Biochemist: The target is 2-iminobutanoate/2-iminopropanoate deaminase, with this sequence: MTIKRLQPEERLTGAVVHGHTVYLAGQVADDPTLDAEGQTADILRQIDALLAEAGTSSARLLSVQIFLSDMNDMAAMNRAWDAWLDRDAKPARATVEARLADPRWKVEITGIAALP

The starting design is a 63-residue minibinder: MSEEERKKIERKEVEEAIKFFKALKAKYEEEAVKKGGNPETYKIIRDLKQIIRGLYQILQELQ

The two are predicted to dock like this:
């Protein structure tokens, strides 16, 4: 079974496909000056495009891990999440606080999805 | 013109470029999801991501 690598970067790959499973690298917003809601919306748009390139969609997300630099941003993150979420296909989700690599990044999201 | 004034102008120019490329990337991303995209669309998205990252690095250096 072939490993397919999408959106390669210097030190990582944006998405890796093996078998029927897609593994997302941690996604951060392209614009670190946005608030947590804006950064989350940007990340989710990136995830949708990555999953589409892999041949799947957010409706097939299995597991999502969200990292917040400040847990007080939970509500702002959830506003973007709720606006994006398919209520009939909610993934498993955990949200925790973590210091992110750039102090301006407020949100980082990784996940695992199934191919159709 | 002082160095600080020149940096302010340069920061503005970089910020406007970032706005432009972000909007363009978002447009291609939305189309890829709606229509399934093609290899060229995904390449454009990747190229725009790198351009935006480079512009933020320049902006950081102008701080």
């Amino acid at each position: 079974m072939t490993i397919k690598r999408l959106q390669p970067e210097e030190r990582l790959t944006g998405a890796v496909v093996h078998g029927h499973t897609v593994y997302l690298a941690g996604q951060v917003a392209d614009d670190p000056t946005l608030d947590a809601e804006g950064q989350t919306a940007d990340i989710l748009r990136q995830i949708d495009a990555l999953l589409a390139e892999a041949g799947t969609s957010s409706a097939r997300l299995l597991s999502v891990q969200i990292f917040l630099s400040d847990m007080n941003d939970m509500a702002a993150m959830n506003r973007a999440w709720d606006a994006w979420l398919d209520r009939d296909a909610k993934p498993a989700r955990a949200t925790v606080e973590a210091r992110l690599a750039d102090p301006r990044w407020k949100v980082e999201i990784t996940g695992i999805a199934a191919l159709p | 013109m002082s160095e600080e004034e020149r940096k302010k102008i340069e920061r503005k120019e970089v910020e406007e470029a970032i706005k432009f490329f972000k909007a363009l990337k978002a447009k291609y991303e939305e189309e890829a999801v709606k229509k399934g995209g093609n290899p060229e669309t995904y390449k454009i998205i990747r190229d725009l991501k790198q351009i935006i990252r480079g512009l933020y690095q320049i902006l950081q250096e102008l701080q």

Structural biologist: All the structures and outcomes here are computed predictions, and none has been checked by experiment.

Biochemist: A26, on the binder's first helix, rests against target R45. Verdict on A26S?

Structural biologist: Predicted to be neutral. The serine hydrogen-bonds to R45, while binder Y42 loses its hydrogen bond to the backbone of target E53, so gain and loss may cancel. The starting design remains the reference, meaning the best so far.

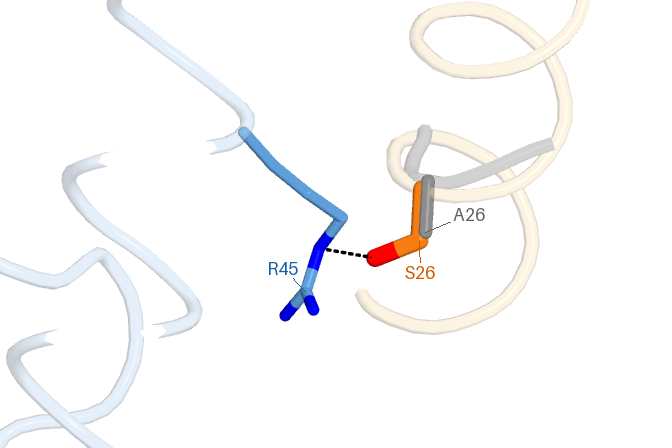
A26S beside target R45, with the old side chain in gray, the new one in orange and target residues in blue. Only one of the repeated predictions is pictured each time, with dashes for its possible hydrogen bonds; a bond that most other predictions lack is treated as absent in the text.

Biochemist: A26I replaces the same alanine against target R45. Would dropping it from the panel mean missing a better binder?

Structural biologist: Yes, keep it; it is predicted to bind better. Isoleucine also lies against R45, and its larger nonpolar side chain probably covers more of the arginine's hydrocarbon stem than alanine or serine can. This design becomes the reference.

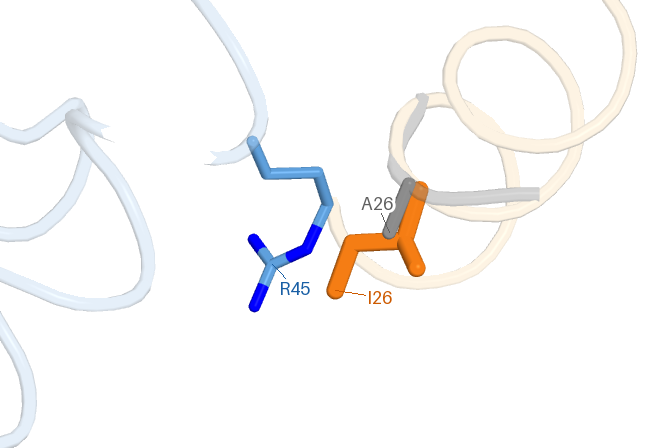
A26I beside target R45.

Biochemist: Binder E29, on the first helix, contacts target R45, Q46 and A49, close to the like charge of D30. Suppose E29Y is introduced. What happens to binding?

Structural biologist: It is expected to weaken sharply. The variant has no reliable placement on the target, so there are no new contacts to interpret. Possibly the negative charge is useful beside R45, or the ring is too bulky.

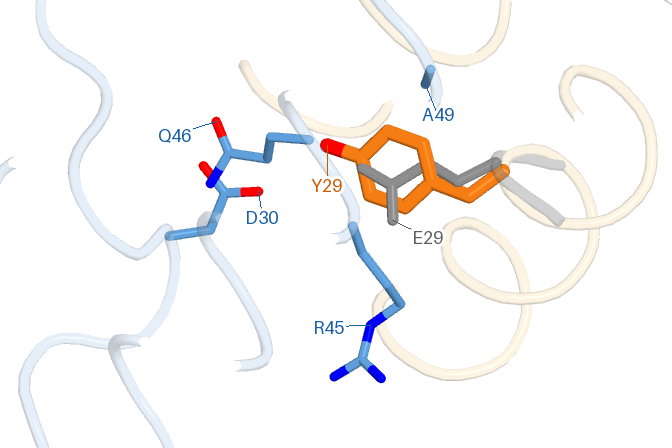
E29Y with target D30, R45, Q46 and A49.

Biochemist: Y42, on the binder's second helix, leans on target E53 and hydrogen-bonds to its backbone. Is Y42L a help, a hindrance, or neither?

Structural biologist: A major hindrance in the prediction, with the bound arrangement left uncertain. Leucine has neither the ring nor the hydroxyl, which suggests that tyrosine's reach and hydrogen bonding help anchor this helix.

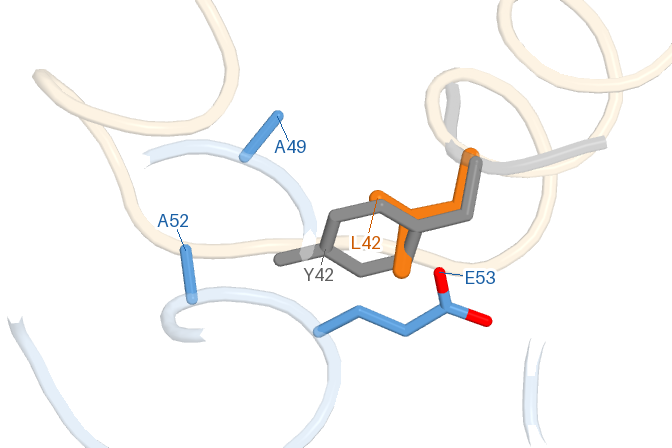
Y42L with target A49, A52 and E53.

Biochemist: Binder K25, on the first helix, lies against target D30 and forms a salt bridge with it. Would K25H count as affinity-maturing?

Structural biologist: No, it badly erodes predicted affinity, and no dependable binding mode emerges. Histidine is shorter and mostly uncharged at neutral pH, so it probably cannot maintain that salt bridge.

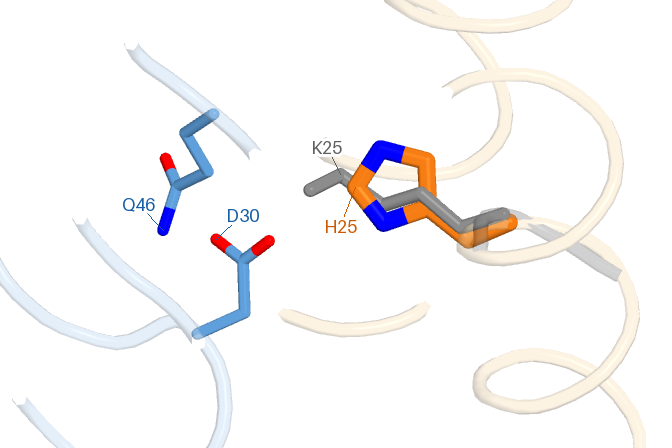
K25H with target D30 and Q46.

Biochemist: Binder V33, late in the first helix, sits against target D48. What's the likely effect of V33E?

Structural biologist: A large loss in predicted binding. The complex is too uncertain to read, but putting a carboxylate beside D48 would plausibly turn a packing contact into repulsion.

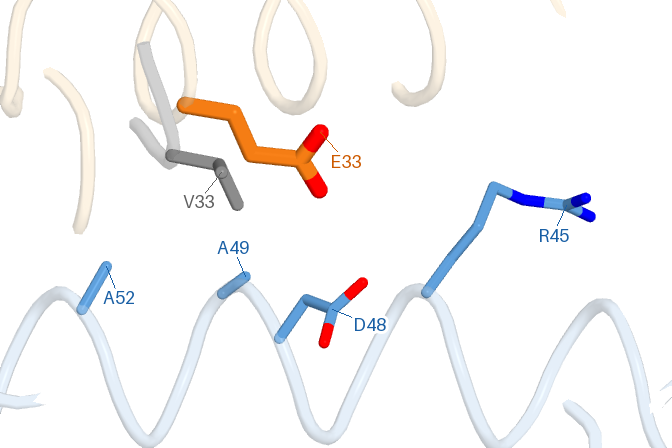
V33E with target R45, D48, A49 and A52.

Biochemist: In the reference, binder K49 on the second helix makes a salt bridge to target D30 and a hydrogen bond to Q46. Verdict on K49M?

Structural biologist: Detrimental, as modelled. Methionine only grazes target Q7 and D30. It offers similar length without the charged amine, so losing both polar interactions is the likely cost.

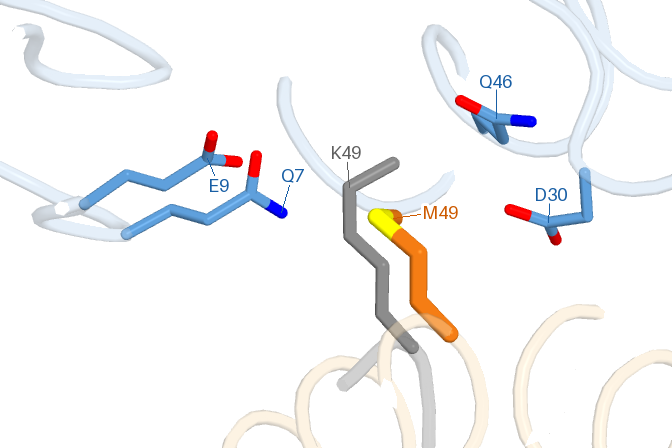
K49M with target Q7, E9, D30 and Q46.

Biochemist: K25V replaces the first-helix lysine paired with target D30. If I drop it, do I miss a better binder?

Structural biologist: No, drop it; predicted binding declines steeply, and the binder finds no convincing position. Valine, like histidine, lacks lysine's reach and dependable charge, which points again to the salt bridge.

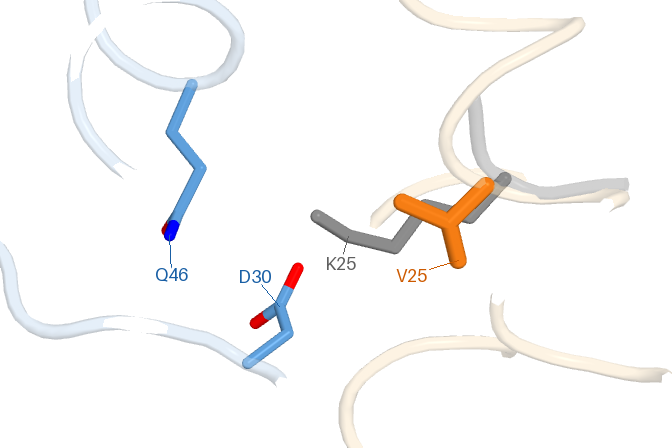
K25V with target D30 and Q46.

Biochemist: Binder R46, on the second helix, touches target Q7. Suppose the design carries R46Y. What happens to binding?

Structural biologist: Little change is predicted. Tyrosine keeps the Q7 contact and adds a hydrogen bond to the backbone of target P8, apparently an even trade for arginine. The reference keeps R46.

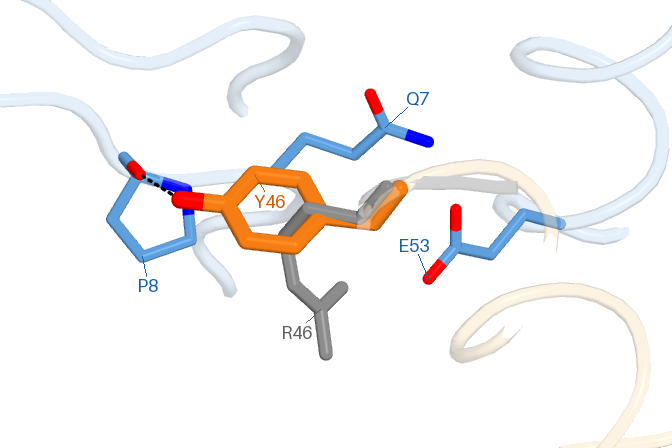
R46Y with target Q7, P8 and E53.

Biochemist: Binder Y56, on the second helix, lies across target loop residues D30, D31 and P32 and hydrogen-bonds to D31. Could you give me your verdict on Y56F: help, hindrance, or neither?

Structural biologist: A help, by the prediction. Phenylalanine keeps the loop contacts without the hydrogen bond, and binder I52 now meets target D30. The ring seems to be what matters, and the hydroxyl may cost more to strip of water than its bond repays. The reference now carries A26I and Y56F.

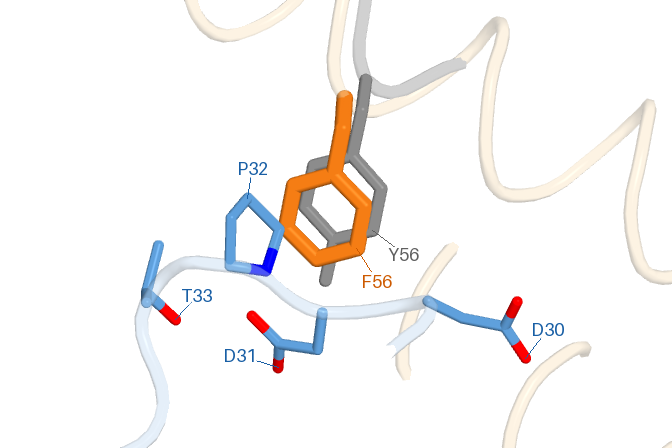
Y56F with target D30, D31, P32 and T33.

Biochemist: Binder A32, on the first helix, just brushes target A52. Would A32Y be considered affinity-maturing?

Structural biologist: No, computed affinity falls a long way, and the variant cannot be placed with any certainty. A large, rigid ring may not fit between the binder's helix and the target's.

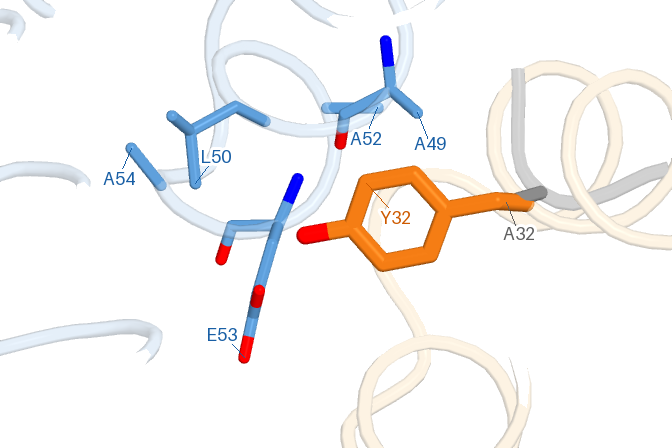
A32Y laid onto the earlier design's pose, with target A49, L50, A52, E53 and A54.

Biochemist: With F56 in place, binder V33 still contacts target D48. What's the likely effect of V33E here?

Structural biologist: A heavy loss in modelled binding. The glutamate finds no lasting partner. Binder K25 also stops packing against target D30, and binder E29 draws away from target A49 and D42, so the disturbance seems to spread along the helix.

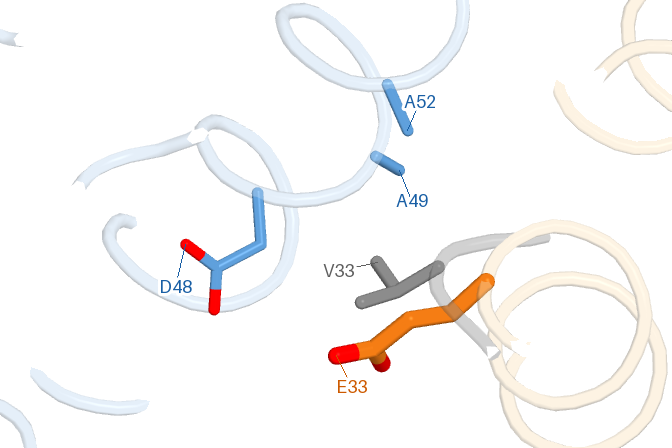
V33E with target D48, A49 and A52.

Biochemist: This reference retains the salt bridge from binder K25 to target D30. Verdict on K25H in this background?

Structural biologist: Predicted to be severely detrimental, again without a trustworthy complex. The gain from F56 apparently cannot make up for losing the lysine.

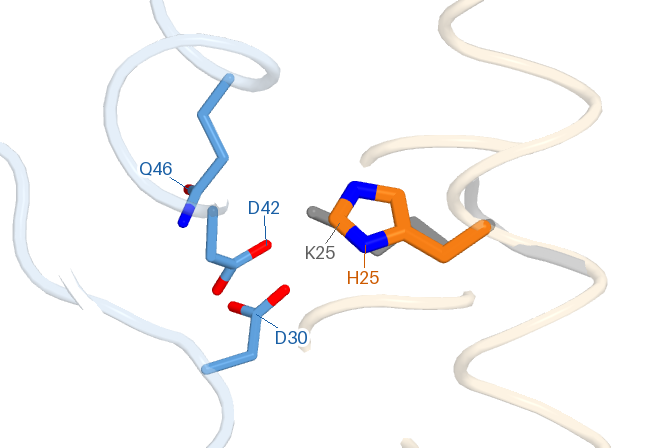
K25H laid onto the earlier design's pose, with target D30, D42 and Q46.

Biochemist: N38, in the loop between the binder's helices, has no consistent contact with the target. Would dropping N38S mean missing a better binder?

Structural biologist: Yes, keep it; predicted binding improves. Serine makes no consistent contact either, so the interface doesn't explain the gain, though an effect on the loop's shape is possible. N38S joins A26I and Y56F in the reference.

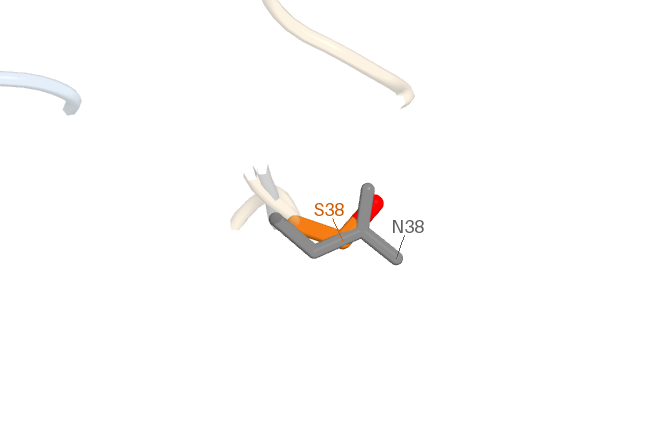
N38S, with no target residue near enough to be drawn.

Biochemist: Binder K19, on the first helix, also lacks a regular partner on the target. Suppose K19E is introduced. What happens?

Structural biologist: Hardly any change in computed binding. The glutamate sits near the like charge of target D31, and binder F56 loses its contact with target D30. This peripheral site may be exposed enough for water to soften the repulsion. K19 stays.

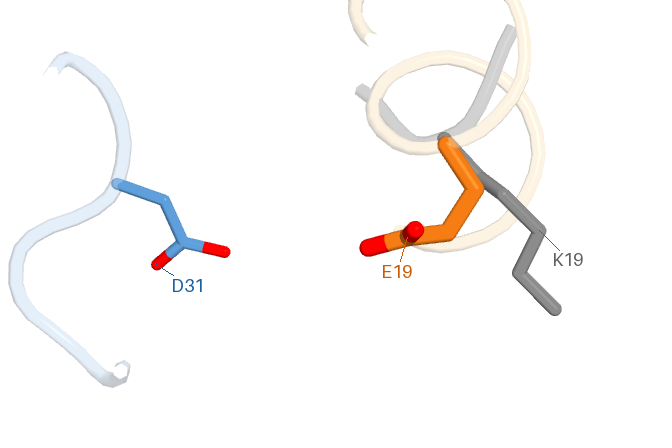
K19E beside target D31.

Biochemist: Binder F56 covers target D30, D31 and P32. Is F56Y a help, a hindrance, or neither?

Structural biologist: A predicted hindrance. Tyrosine keeps those contacts and regains the hydrogen bond to D31, while binder E29 comes near the negative charge of target D30. Replacements in both directions thus favor phenylalanine, suggesting that an added hydrogen bond need not be a net gain.

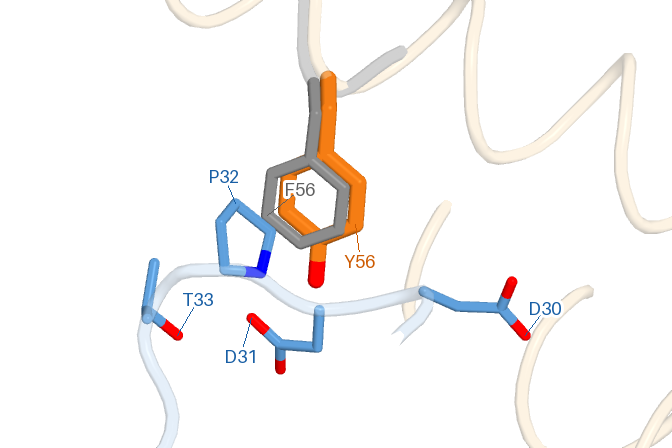
F56Y with target D30, D31, P32 and T33.

Biochemist: Binder E29 now touches target R45 and A49 and forms a salt bridge with R45, though it is close to acidic D42. Would E29Y mature affinity in this setting?

Structural biologist: No, it greatly erodes predicted affinity. Tyrosine fits against target R45, Q46 and A49. Binder K25 gives up packing against target D30 and gains a salt bridge to D42, while binder K49 packs against D30 and binder R53 forms a salt bridge with it. These new contacts apparently cannot replace the charge pairing with R45.

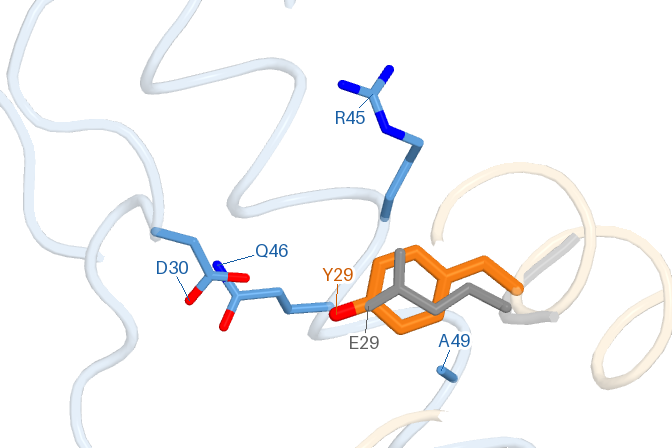
E29Y with target D30, R45, Q46 and A49.

Biochemist: In the reference with S38, binder V33 again rests on target D48. What's the likely effect of V33E?

Structural biologist: A large predicted loss. Here the glutamate sits close to D48, supporting the idea of repulsion. Binder K25 loses its packing on target D30, and binder E29 moves away from target D42. A new hydrogen bond from binder Q60 to target R104 does not rescue the design.

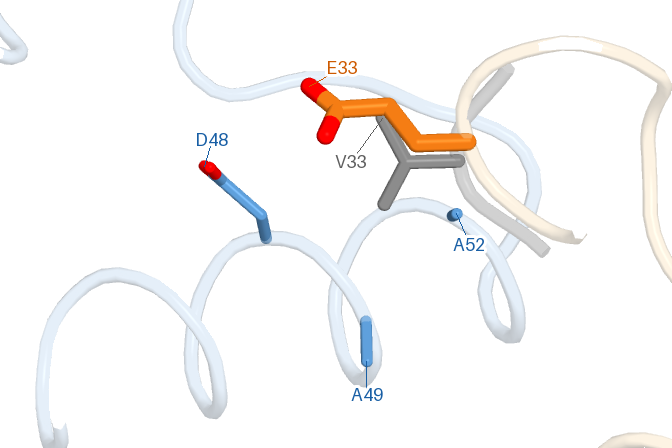
V33E with target D48, A49 and A52.

Biochemist: Binder A32 makes only glancing contact with target A52. Verdict on A32L?

Structural biologist: Neutral, as predicted. Leucine settles against target A49 and A52, apparently fitting where tyrosine does not. Binder Y42 gains a hydrogen bond from its backbone to target Q7 but loses the one to the backbone of E53, and binder E29 exchanges target D42 for D30 as its acidic neighbor. These shifts may balance out, and A32 stays.

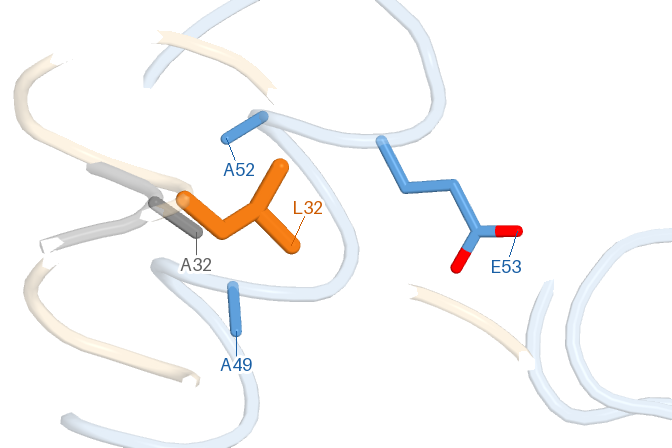
A32L with target A49, A52 and E53.

Biochemist: Which design is best overall?

Structural biologist: The one carrying A26I, N38S and Y56F. It has a confidently modelled interface and is predicted to bind far better than the start. Its sequence is: MSEEERKKIERKEVEEAIKFFKALKIKYEEEAVKKGGSPETYKIIRDLKQIIRGLFQILQELQ

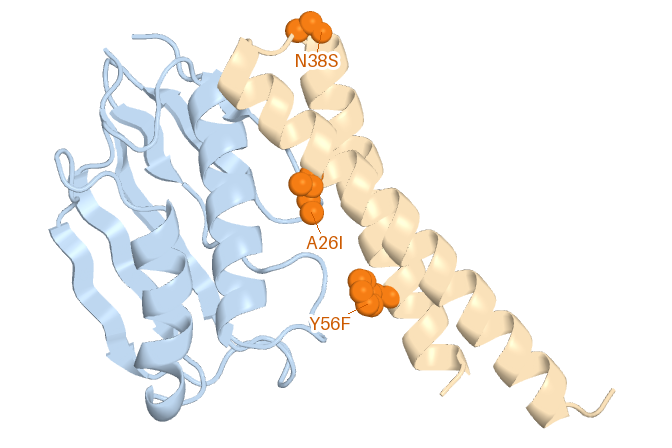
The whole final complex, with the target in pale blue, the binder in pale orange and the side chains changed by A26I, N38S and Y56F as orange spheres.

Biochemist: So what does this target want from a binder?

Structural biologist: The predictions favor long, positive side chains facing its acidic loop, with binder K25 and K49 both pairing with target D30. Binder K22 and R53 pair with target D31 and E9 respectively, though no design tests them. Target R45 is best served by a nonpolar isoleucine at binder position 26 and a glutamate at 29. The predictions also favor binder V33 against target D48, binder Y42 at target E53, and a plain phenyl ring at binder position 56 over target D30 to P32. Serine is preferred at binder position 38, for reasons the contacts leave open.

Binder positions 19 and 46 tolerate the replacements tried, and 32 accepts leucine. What the predictions advise against is removing the charge at 25 or 49, placing an acid at 33, trading Y42 for leucine, or putting tyrosine at 29, 32 or 56.